# Substitutions in a minibinder against ribosomal protein bL21

The target is large ribosomal subunit protein bL21 from Fervidobacterium nodosum.

Target sequence: MYAIVENGGKQYKVEVGHLLHTEKMNGVAQGDKVVLDKVVLVKTDDGKVLVGKPYLTNVTITGIVVEHARARKILVGQFIPRKGHKTIKGHRQWYTTIKIENIEIK

Starting binder sequence: QDDENVRELLEVLRDIAAHFAEQGIGPEIRRIVESVEADPDIDEDIANRALRRVTAIIAAALENQ

The two are predicted to dock like this:
């Protein structure tokens, strides 16, 4: 079973017991419980696909905030071709890591 | 790399395309997924838009059932 959630205009695959690395969530601290309420899609273990319009209202996803971190992968500014390179200036690479505890379909 | 979410979204797109492969909406979903997989410039924005298109197709089909 997995679900697709939306946060910060981006979509993420989530599964119980897995980590979600998503756009920074304000107002929560390490150890806090969070609810992901923008659930777009669920694929169940029995092979059903539930799709929201735009969100499923009968699905509750909960998790625990593991950390807020700044990701530093490749230094984007060092090797962006000049065309389409504006992303360097907007990089606030903060991410919130959430351990998914439960996906409940009612 | 920061492409992990792109890879996960592509896996979801493939899984959805396989799920609907023999349904009437299957060819349209497959076409979208193949276009994204062939895109040399794929990024998270492209993957997100593809998934939104696919979920809209599915939602419309479910309303007609």
């Amino acid at each position: 079973m997995y679900a697709i959630v939306e946060n910060g205009g981006k979509q993420y695959k989530v599964e119980v017991g897995h980590l979600l690395h998503t756009e920074k969530m304000n107002g929560v601290a390490q150890g806090d419980k969070v609810v992901l309420d923008k659930v777009v899609l669920v694929k169940t273990d029995d092979g059903k696909v539930l799709v929201g319009k735009p969100y499923l209202t009968n699905v509750t996803i909960t998790g625990i905030v593991v950390e807020h971190a700044r990701a530093r992968k490749i230094l984007v500014g060092q090797f962006i071709p000049r065309k389409g390179h504006k992303t360097i200036k907007g990089h606030r690479q903060w991410y919130t890591t959430i351990k998914i505890e439960n996906i409940e379909i009612k | 790399q920061d492409d992990e979410n792109v890879r996960e979204l592509l896996e979801v797109l493939r899984d959805i395309a396989a799920h609907f492969a023999e349904q009437g909406i299957g060819p349209e979903i497959r076409r979208i997924v193949e276009s994204v997989e062939a895109d040399p410039d794929i990024d998270e924005d492209i993957a997100n838009r593809a998934l939104r298109r696919v979920t809209a197709i599915i939602a419309a089909a479910l309303e007609n059932q």

All structures and binding outcomes here are computational estimates, and none has been measured.

## Round 1: Glu44→Tyr/Arg52→Glu/Glu63→Leu

Problem: In binder helix 3, Glu44, Arg52 and Glu63 form salt bridges with target Lys10, Glu6 and Lys53, respectively. What happens when all three are replaced?

Solution: Predicted binding is reduced, so the starting design stays. Tyr44 gains a hydrogen bond to the target's Gln11 backbone, but the salt bridges disappear, as do bonds from binder Asn5 and Asn48 to Gln11. Lost charge pairing probably contributes.

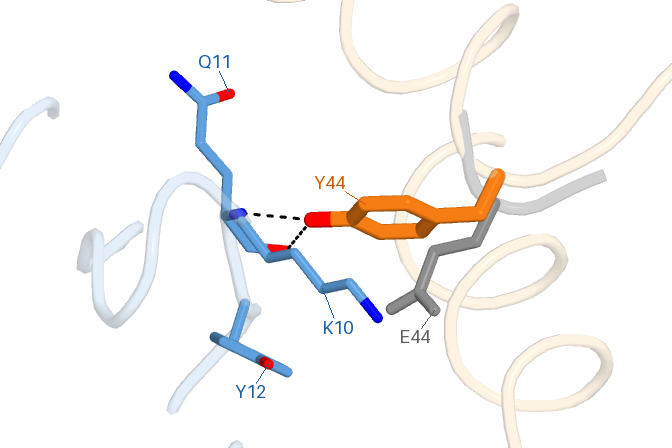
Glu44→Tyr near target Lys10, Gln11 and Tyr12, with the old side chain gray, the new one orange and target residues blue. Here and below, any dashes link polar atoms that lie close in one sampled model; the text follows the consensus of the predictions, so the two can differ.

## Round 2: Glu11→Ser/Leu51→His

Problem: Binder Glu11, in helix 1, grazes target Lys13, while Leu51, in helix 3, rests against target Ile4 and Gln11. How do serine and histidine compare?

Solution: Predicted affinity is much lower. His51 keeps Ile4 but leaves Gln11, and binder Asn48 and Arg52 also lose contacts with Gln11. A polar ring may suit this partly hydrophobic site poorly.

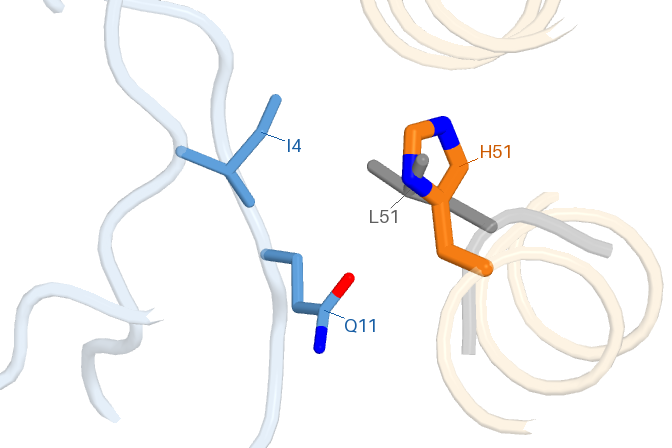
Leu51→His beside target Ile4 and Gln11.

## Round 3: Asp2→Glu/Leu62→Ala

Problem: Binder Asp2 and Leu62, near opposite ends of the chain, only brush target Lys73 and Val49, respectively. Does replacing them matter?

Solution: Predicted binding is essentially unchanged, and the substitutions are not kept. Glu2 has no lasting contact and Ala62 just reaches target Lys53. Both positions appear peripheral in this design.

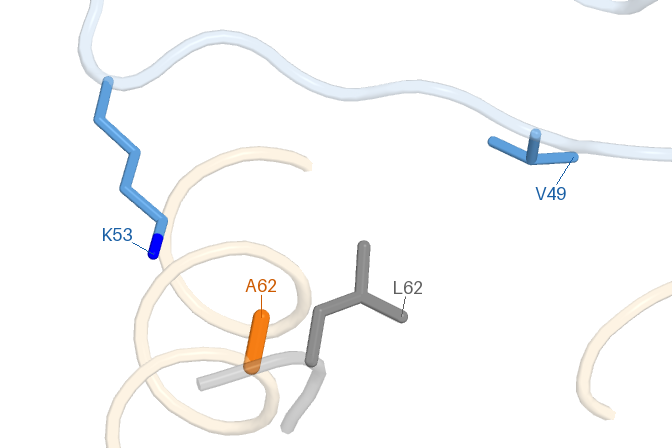
Leu62→Ala with target Val49 and Lys53.

## Round 4: Asp15→Glu/Ile58→Val

Problem: Binder Asp15, in helix 1, hydrogen-bonds to target Tyr2 and pairs with Lys43. Ile58, in helix 3, lies against target Val51. What follows from lengthening one and shortening the other?

Solution: The predicted effect is negative. Glu15 and Val58 keep those partners, but binder His19 loses its bond to target Gly47, and Asn5 and Glu44 lose packing. Altered side-chain lengths may shift how the helices sit.

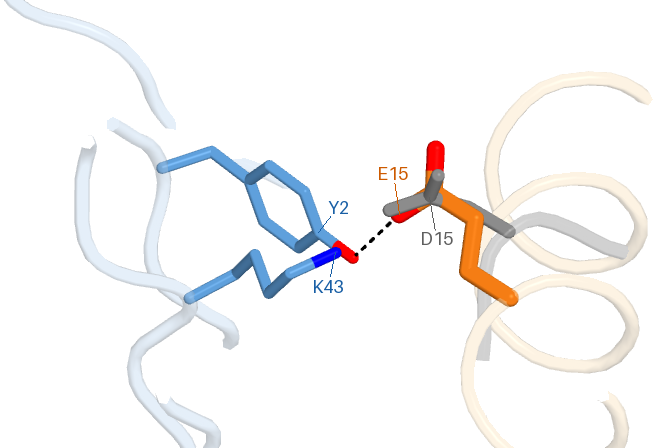
Asp15→Glu with target Tyr2 and Lys43.

## Round 5: Gln1→Ile/Thr55→Phe

Problem: The binder's terminal Gln1 skims target Lys73, and Thr55, in helix 3, only just reaches target Val40, Leu41 and Val51. How do hydrophobic replacements fare?

Solution: This variant is a poorer predicted binder. Ile1 meets target Tyr95, and Phe55 contacts Ile4, Val40 and Leu41. However, binder Leu51 loses Ile4 and Asn48 loses bonds to Gln11, suggesting that the ring crowds its neighbors.

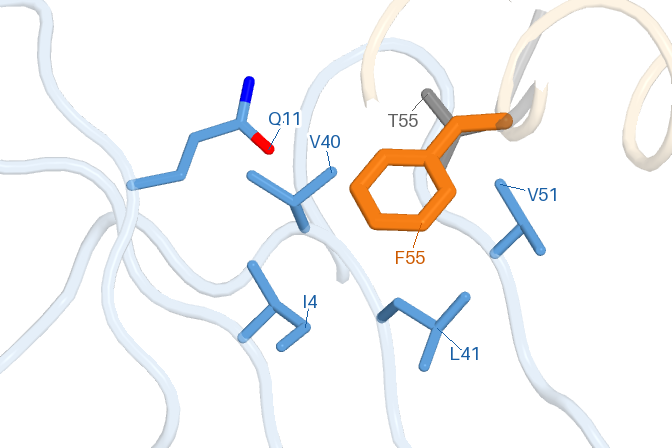
Thr55→Phe among target Ile4, Gln11, Val40, Leu41 and Val51.

## Round 6: Glu8→Pro/Val12→Ala/Phe20→Pro

Problem: Along binder helix 1, Glu8 grazes target Lys13, Val12 nestles among Tyr2, Ile4 and Lys13, and Phe20 covers Val49. What do these substitutions do?

Solution: The design is predicted to bind worse. Pro8 contacts Lys13, but Ala12 retains only Tyr2, Pro20 has no stable partner, and binder His19 loses its contacts. Reduced hydrophobic coverage and proline's tendency to disrupt helices are both plausible causes.

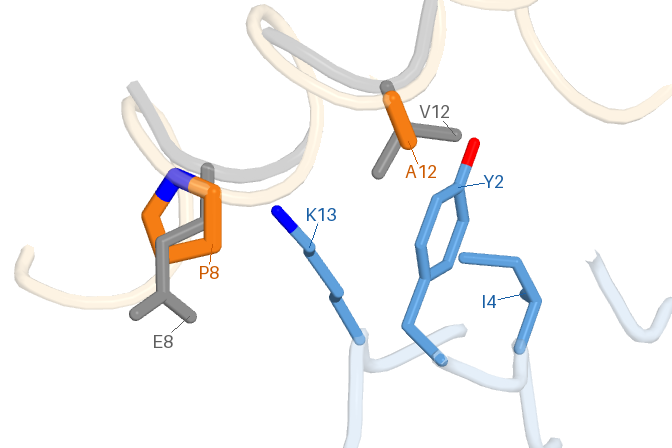
Val12→Ala and Glu8→Pro near target Tyr2, Ile4 and Lys13.

## Round 7: His19→Gln/Arg52→Thr

Problem: Binder His19, in helix 1, bonds to the target's Gly47 backbone and touches Val49. Arg52 engages target Glu6, Gln11 and the Gly9 backbone. Can other polar residues stand in?

Solution: Predicted affinity is lower. Gln19 preserves histidine's contacts, whereas Thr52 bonds to Gln11 but reaches neither Glu6 nor Gly9. Losing arginine's length and charge seems the likelier cost.

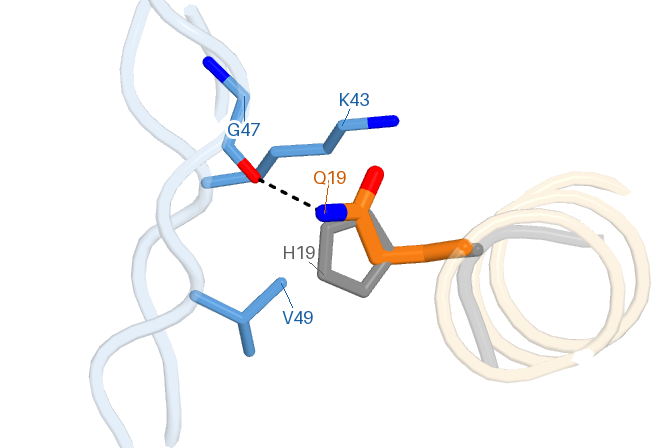
His19→Gln with target Lys43, Gly47 and Val49.

## Round 8: Asn5→Asp/Glu8→Ile/Glu44→Gln

Problem: Binder Asn5, in helix 1, bonds to the target's Gln11 backbone and leans on Tyr12. Glu8 lightly contacts target Lys13, and Glu44 pairs with Lys10. What comes of redistributing these charges?

Solution: Predicted binding is reduced. Ile8 lies against Lys13, but Gln44 cannot form the salt bridge and Asp5 loses the backbone bond, probably because aspartate lacks asparagine's hydrogen-donating amide. Binder Asn48 also loses bonds to Gln11.

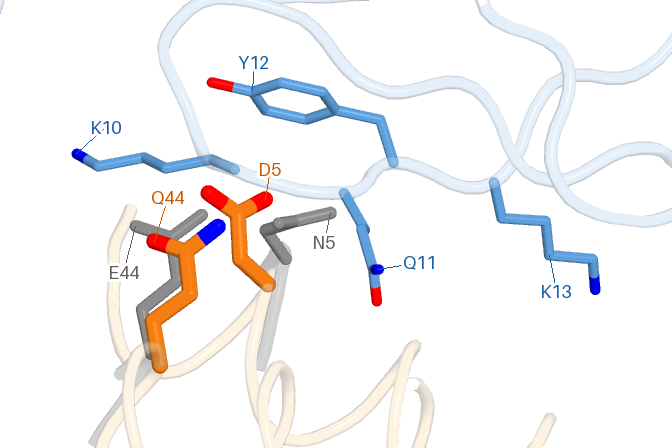
Glu44→Gln and Asn5→Asp along target Lys10, Gln11, Tyr12 and Lys13.

## Round 9: Asn5→Glu/Phe20→Tyr/Ile58→Leu

Problem: Binder Asn5 contacts target Gln11 and Tyr12, while Phe20 and Ile58 cover target Val49 and Val51. How does this combination perform?

Solution: The predicted effect is negative. Tyr20 and Leu58 keep their valine partners, and Glu5 still touches Tyr12. The hydrogen bond from position 5 to Gln11 disappears, along with some from binder Asn48, which may explain the decline.

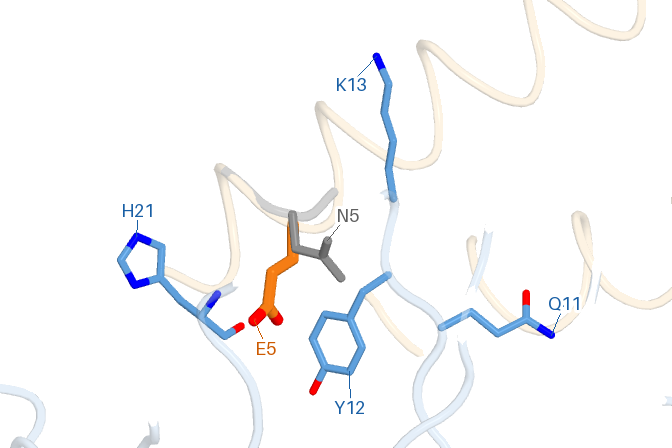
Asn5→Glu near target Gln11, Tyr12, Lys13 and His21.

## Round 10: Asp15→Ser/Ala59→Asp/Glu63→Gln

Problem: Binder Asp15 pairs with target Lys43 and bonds to Tyr2. Late in helix 3, Ala59 touches target Lys53 and Glu63 forms a salt bridge with it. What if the negative charge is relocated to position 59?

Solution: The result is a far poorer predicted binder. Ser15 hydrogen-bonds to Tyr2 and Lys43, Asp59 touches Lys53 without a salt bridge, and Gln63 scarcely reaches it. Neutral contacts apparently do not replace the charge pairs, and contacts with target Gln11 are lost too.

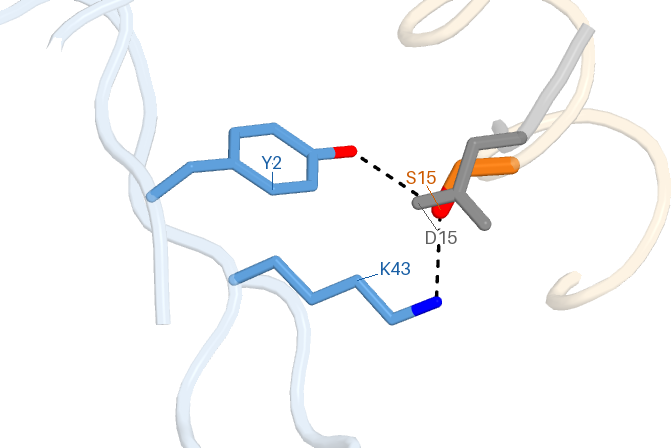
Asp15→Ser with target Tyr2 and Lys43.

## Round 11: Asn5→Gln/Asp15→Leu

Problem: Binder Asn5 and Asp15 tie helix 1 to target Gln11, Tyr2 and Lys43 through polar bonds. How do a longer amide and a hydrophobic side chain fare?

Solution: Predicted binding is sharply reduced, and the binder cannot be placed reliably, so its new contacts are unknown. Leucine cannot make aspartate's polar bonds, and glutamine may be too long for its site.

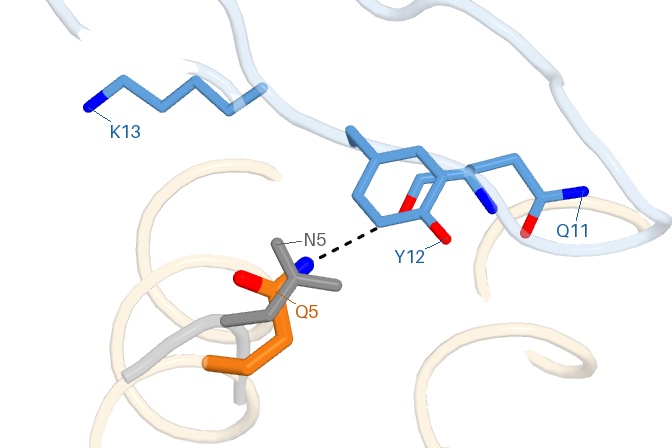
Asn5→Gln near target Gln11, Tyr12 and Lys13.

## Round 12: Val12→Tyr/Ile58→Met

Problem: Binder Val12 sits among target Tyr2, Ile4 and Lys13, and Ile58 meets target Val51. What is the effect of longer side chains?

Solution: The variant is predicted to bind far worse, with no trustworthy bound arrangement. Tyrosine may overfill valine's space, although contacts cannot confirm this and Met58 may contribute.

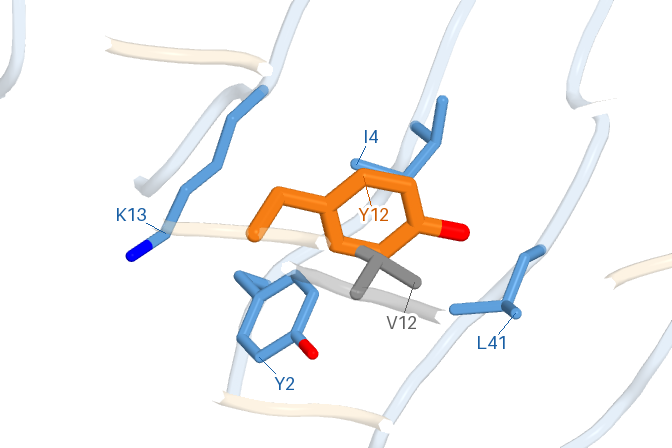
Val12→Tyr among target Tyr2, Ile4, Lys13 and Leu41.

## Round 13: Ile16→Leu/Thr55→Ile

Problem: Binder Ile16, in helix 1, grazes target Tyr2 and Leu41, while Thr55 skims Val40, Leu41 and Val51. What do these aliphatic replacements do?

Solution: Predicted affinity is higher, and this becomes the best design so far. Leu16 settles against Leu41, and Ile55 against Val40 and Leu41. Binder Asp15, His19 and Leu62 also gain packing. The pair probably fills this hydrophobic patch without the crowding suspected for Phe55.

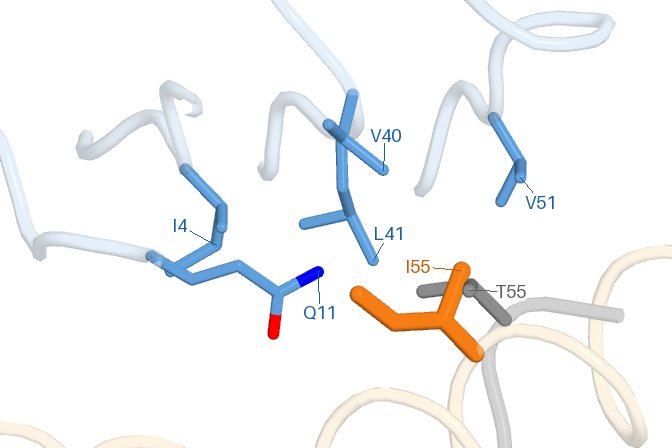
Thr55→Ile among target Ile4, Gln11, Val40, Leu41 and Val51.

## Round 14: Asp15→Lys/Leu51→Val/Arg52→Gln

Problem: In the best design so far, binder Asp15 engages target Tyr2 and Lys43, Leu51 contacts Ile4 and Gln11, and Arg52 bonds to the Gly9 backbone. What happens when all three change?

Solution: The predicted effect is strongly negative, and the substitutions are dropped. Lys15 loses aspartate's polar bonds and approaches the like-charged target Lys13. Val51 leaves Ile4, and Gln52 touches Gln11 but loses Gly9. Repulsion and reduced packing probably outweigh gains elsewhere, including a salt bridge from binder Glu8 to Lys13.

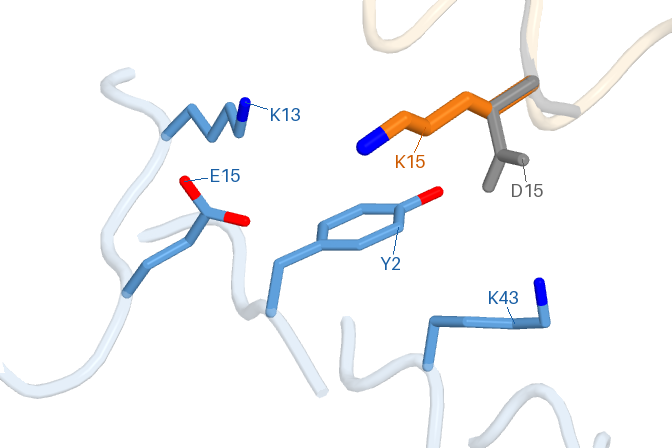
Asp15→Lys with target Tyr2, Lys13, Glu15 and Lys43.

## Round 15: Glu8→Asn/Ala18→Arg/Asn48→Asp

Problem: Binder Glu8 now rests on target Lys13, Ala18 in helix 1 has no regular partner, and Asn48 in helix 3 bonds to the target's Gln11 backbone. How does this set compare?

Solution: Predicted binding is improved, making this the best design so far. Asn8 keeps Lys13, and Arg18 still has no stable contact. Asp48 packs against Gln11 and hydrogen-bonds to both its backbone and side chain, while binder Glu4 gains a bond to target His21. Closer engagement of Gln11 is a plausible reason, though no substitution is tested alone.

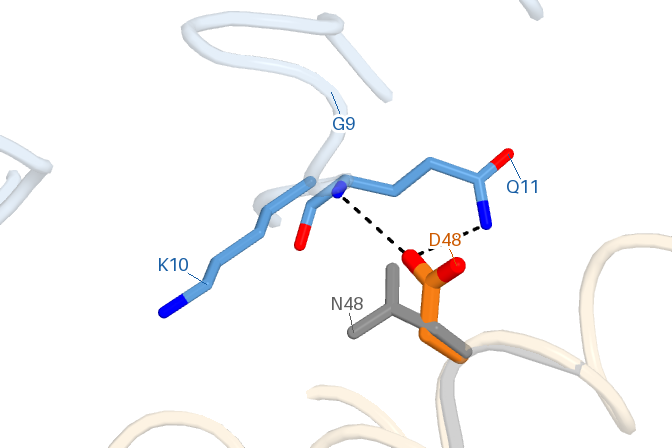
Asn48→Asp with target Gly9, Lys10 and Gln11, the old binder laid onto the new pose.

## Round 16: Glu4→Gln/Ala59→Asn

Problem: Binder Glu4, early in helix 1, bonds to target His21, and Ala59 now just brushes target Val51. What do amides do here?

Solution: Predicted affinity is lower, so neither substitution is kept. Gln4 loses His21. Asn59 contacts Val51 and Lys53 and bonds to the target's Gly52 backbone, but binder Ile58 and Leu62 lose Val51. The new contacts may come at the expense of hydrophobic packing.

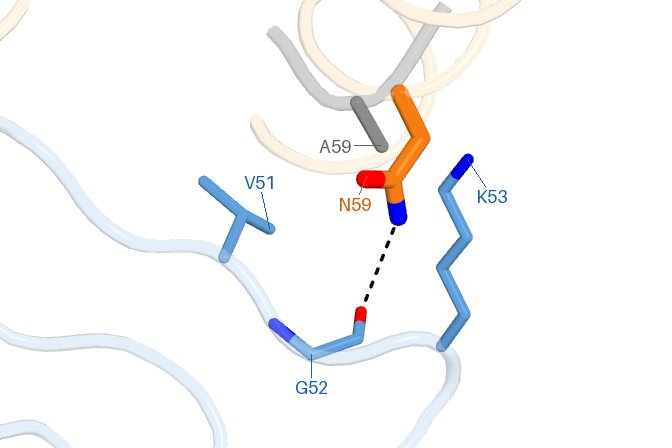
Ala59→Asn beside target Val51, Gly52 and Lys53.

## What the target wants from a binder

The best design overall comes from round 15 and carries Glu8→Asn/Ile16→Leu/Ala18→Arg/Asn48→Asp/Thr55→Ile. It is predicted to bind far better than the start, with a confidently modelled interface.

Final binder sequence: QDDENVRNLLEVLRDLARHFAEQGIGPEIRRIVESVEADPDIDEDIADRALRRVIAIIAAALENQ

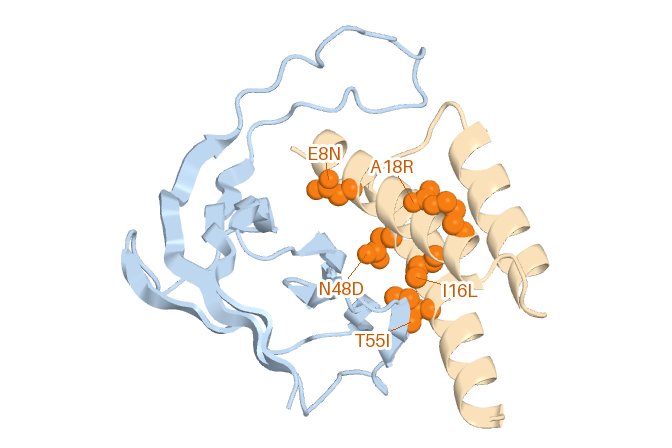
The final complex, with the target pale blue, the binder pale orange and side chains that differ from the start as orange spheres.

The predictions favor helices 1 and 3 lying across the target's strands with medium-sized hydrophobic side chains. Binder Val12 and Leu51 cover target Ile4, Leu16 and Ile55 cover Leu41, and Ile58 and Leu62 cover Val51. The aromatic Phe20 adds contact with target Val49.

Around this core, they favor short polar residues at target Gln11, supplied by binder Asn5 and Asp48, and hydrogen bonds from binder His19 and Glu4 to target Gly47 and His21. Acidic binder residues suit the target's lysines: Asp15 pairs with Lys43, Glu44 with Lys10, Glu11 with Lys13 and Glu63 with Lys53. Binder Arg52 reaches target Glu6 and Gly9.

Because substitutions come in groups, individual effects remain inferences. With that limit, the predictions argue against aromatic bulk at binder positions 12 and 55, smaller or polar residues at 51, prolines in helix 1, and replacing Asn5, Asp15 or Arg52.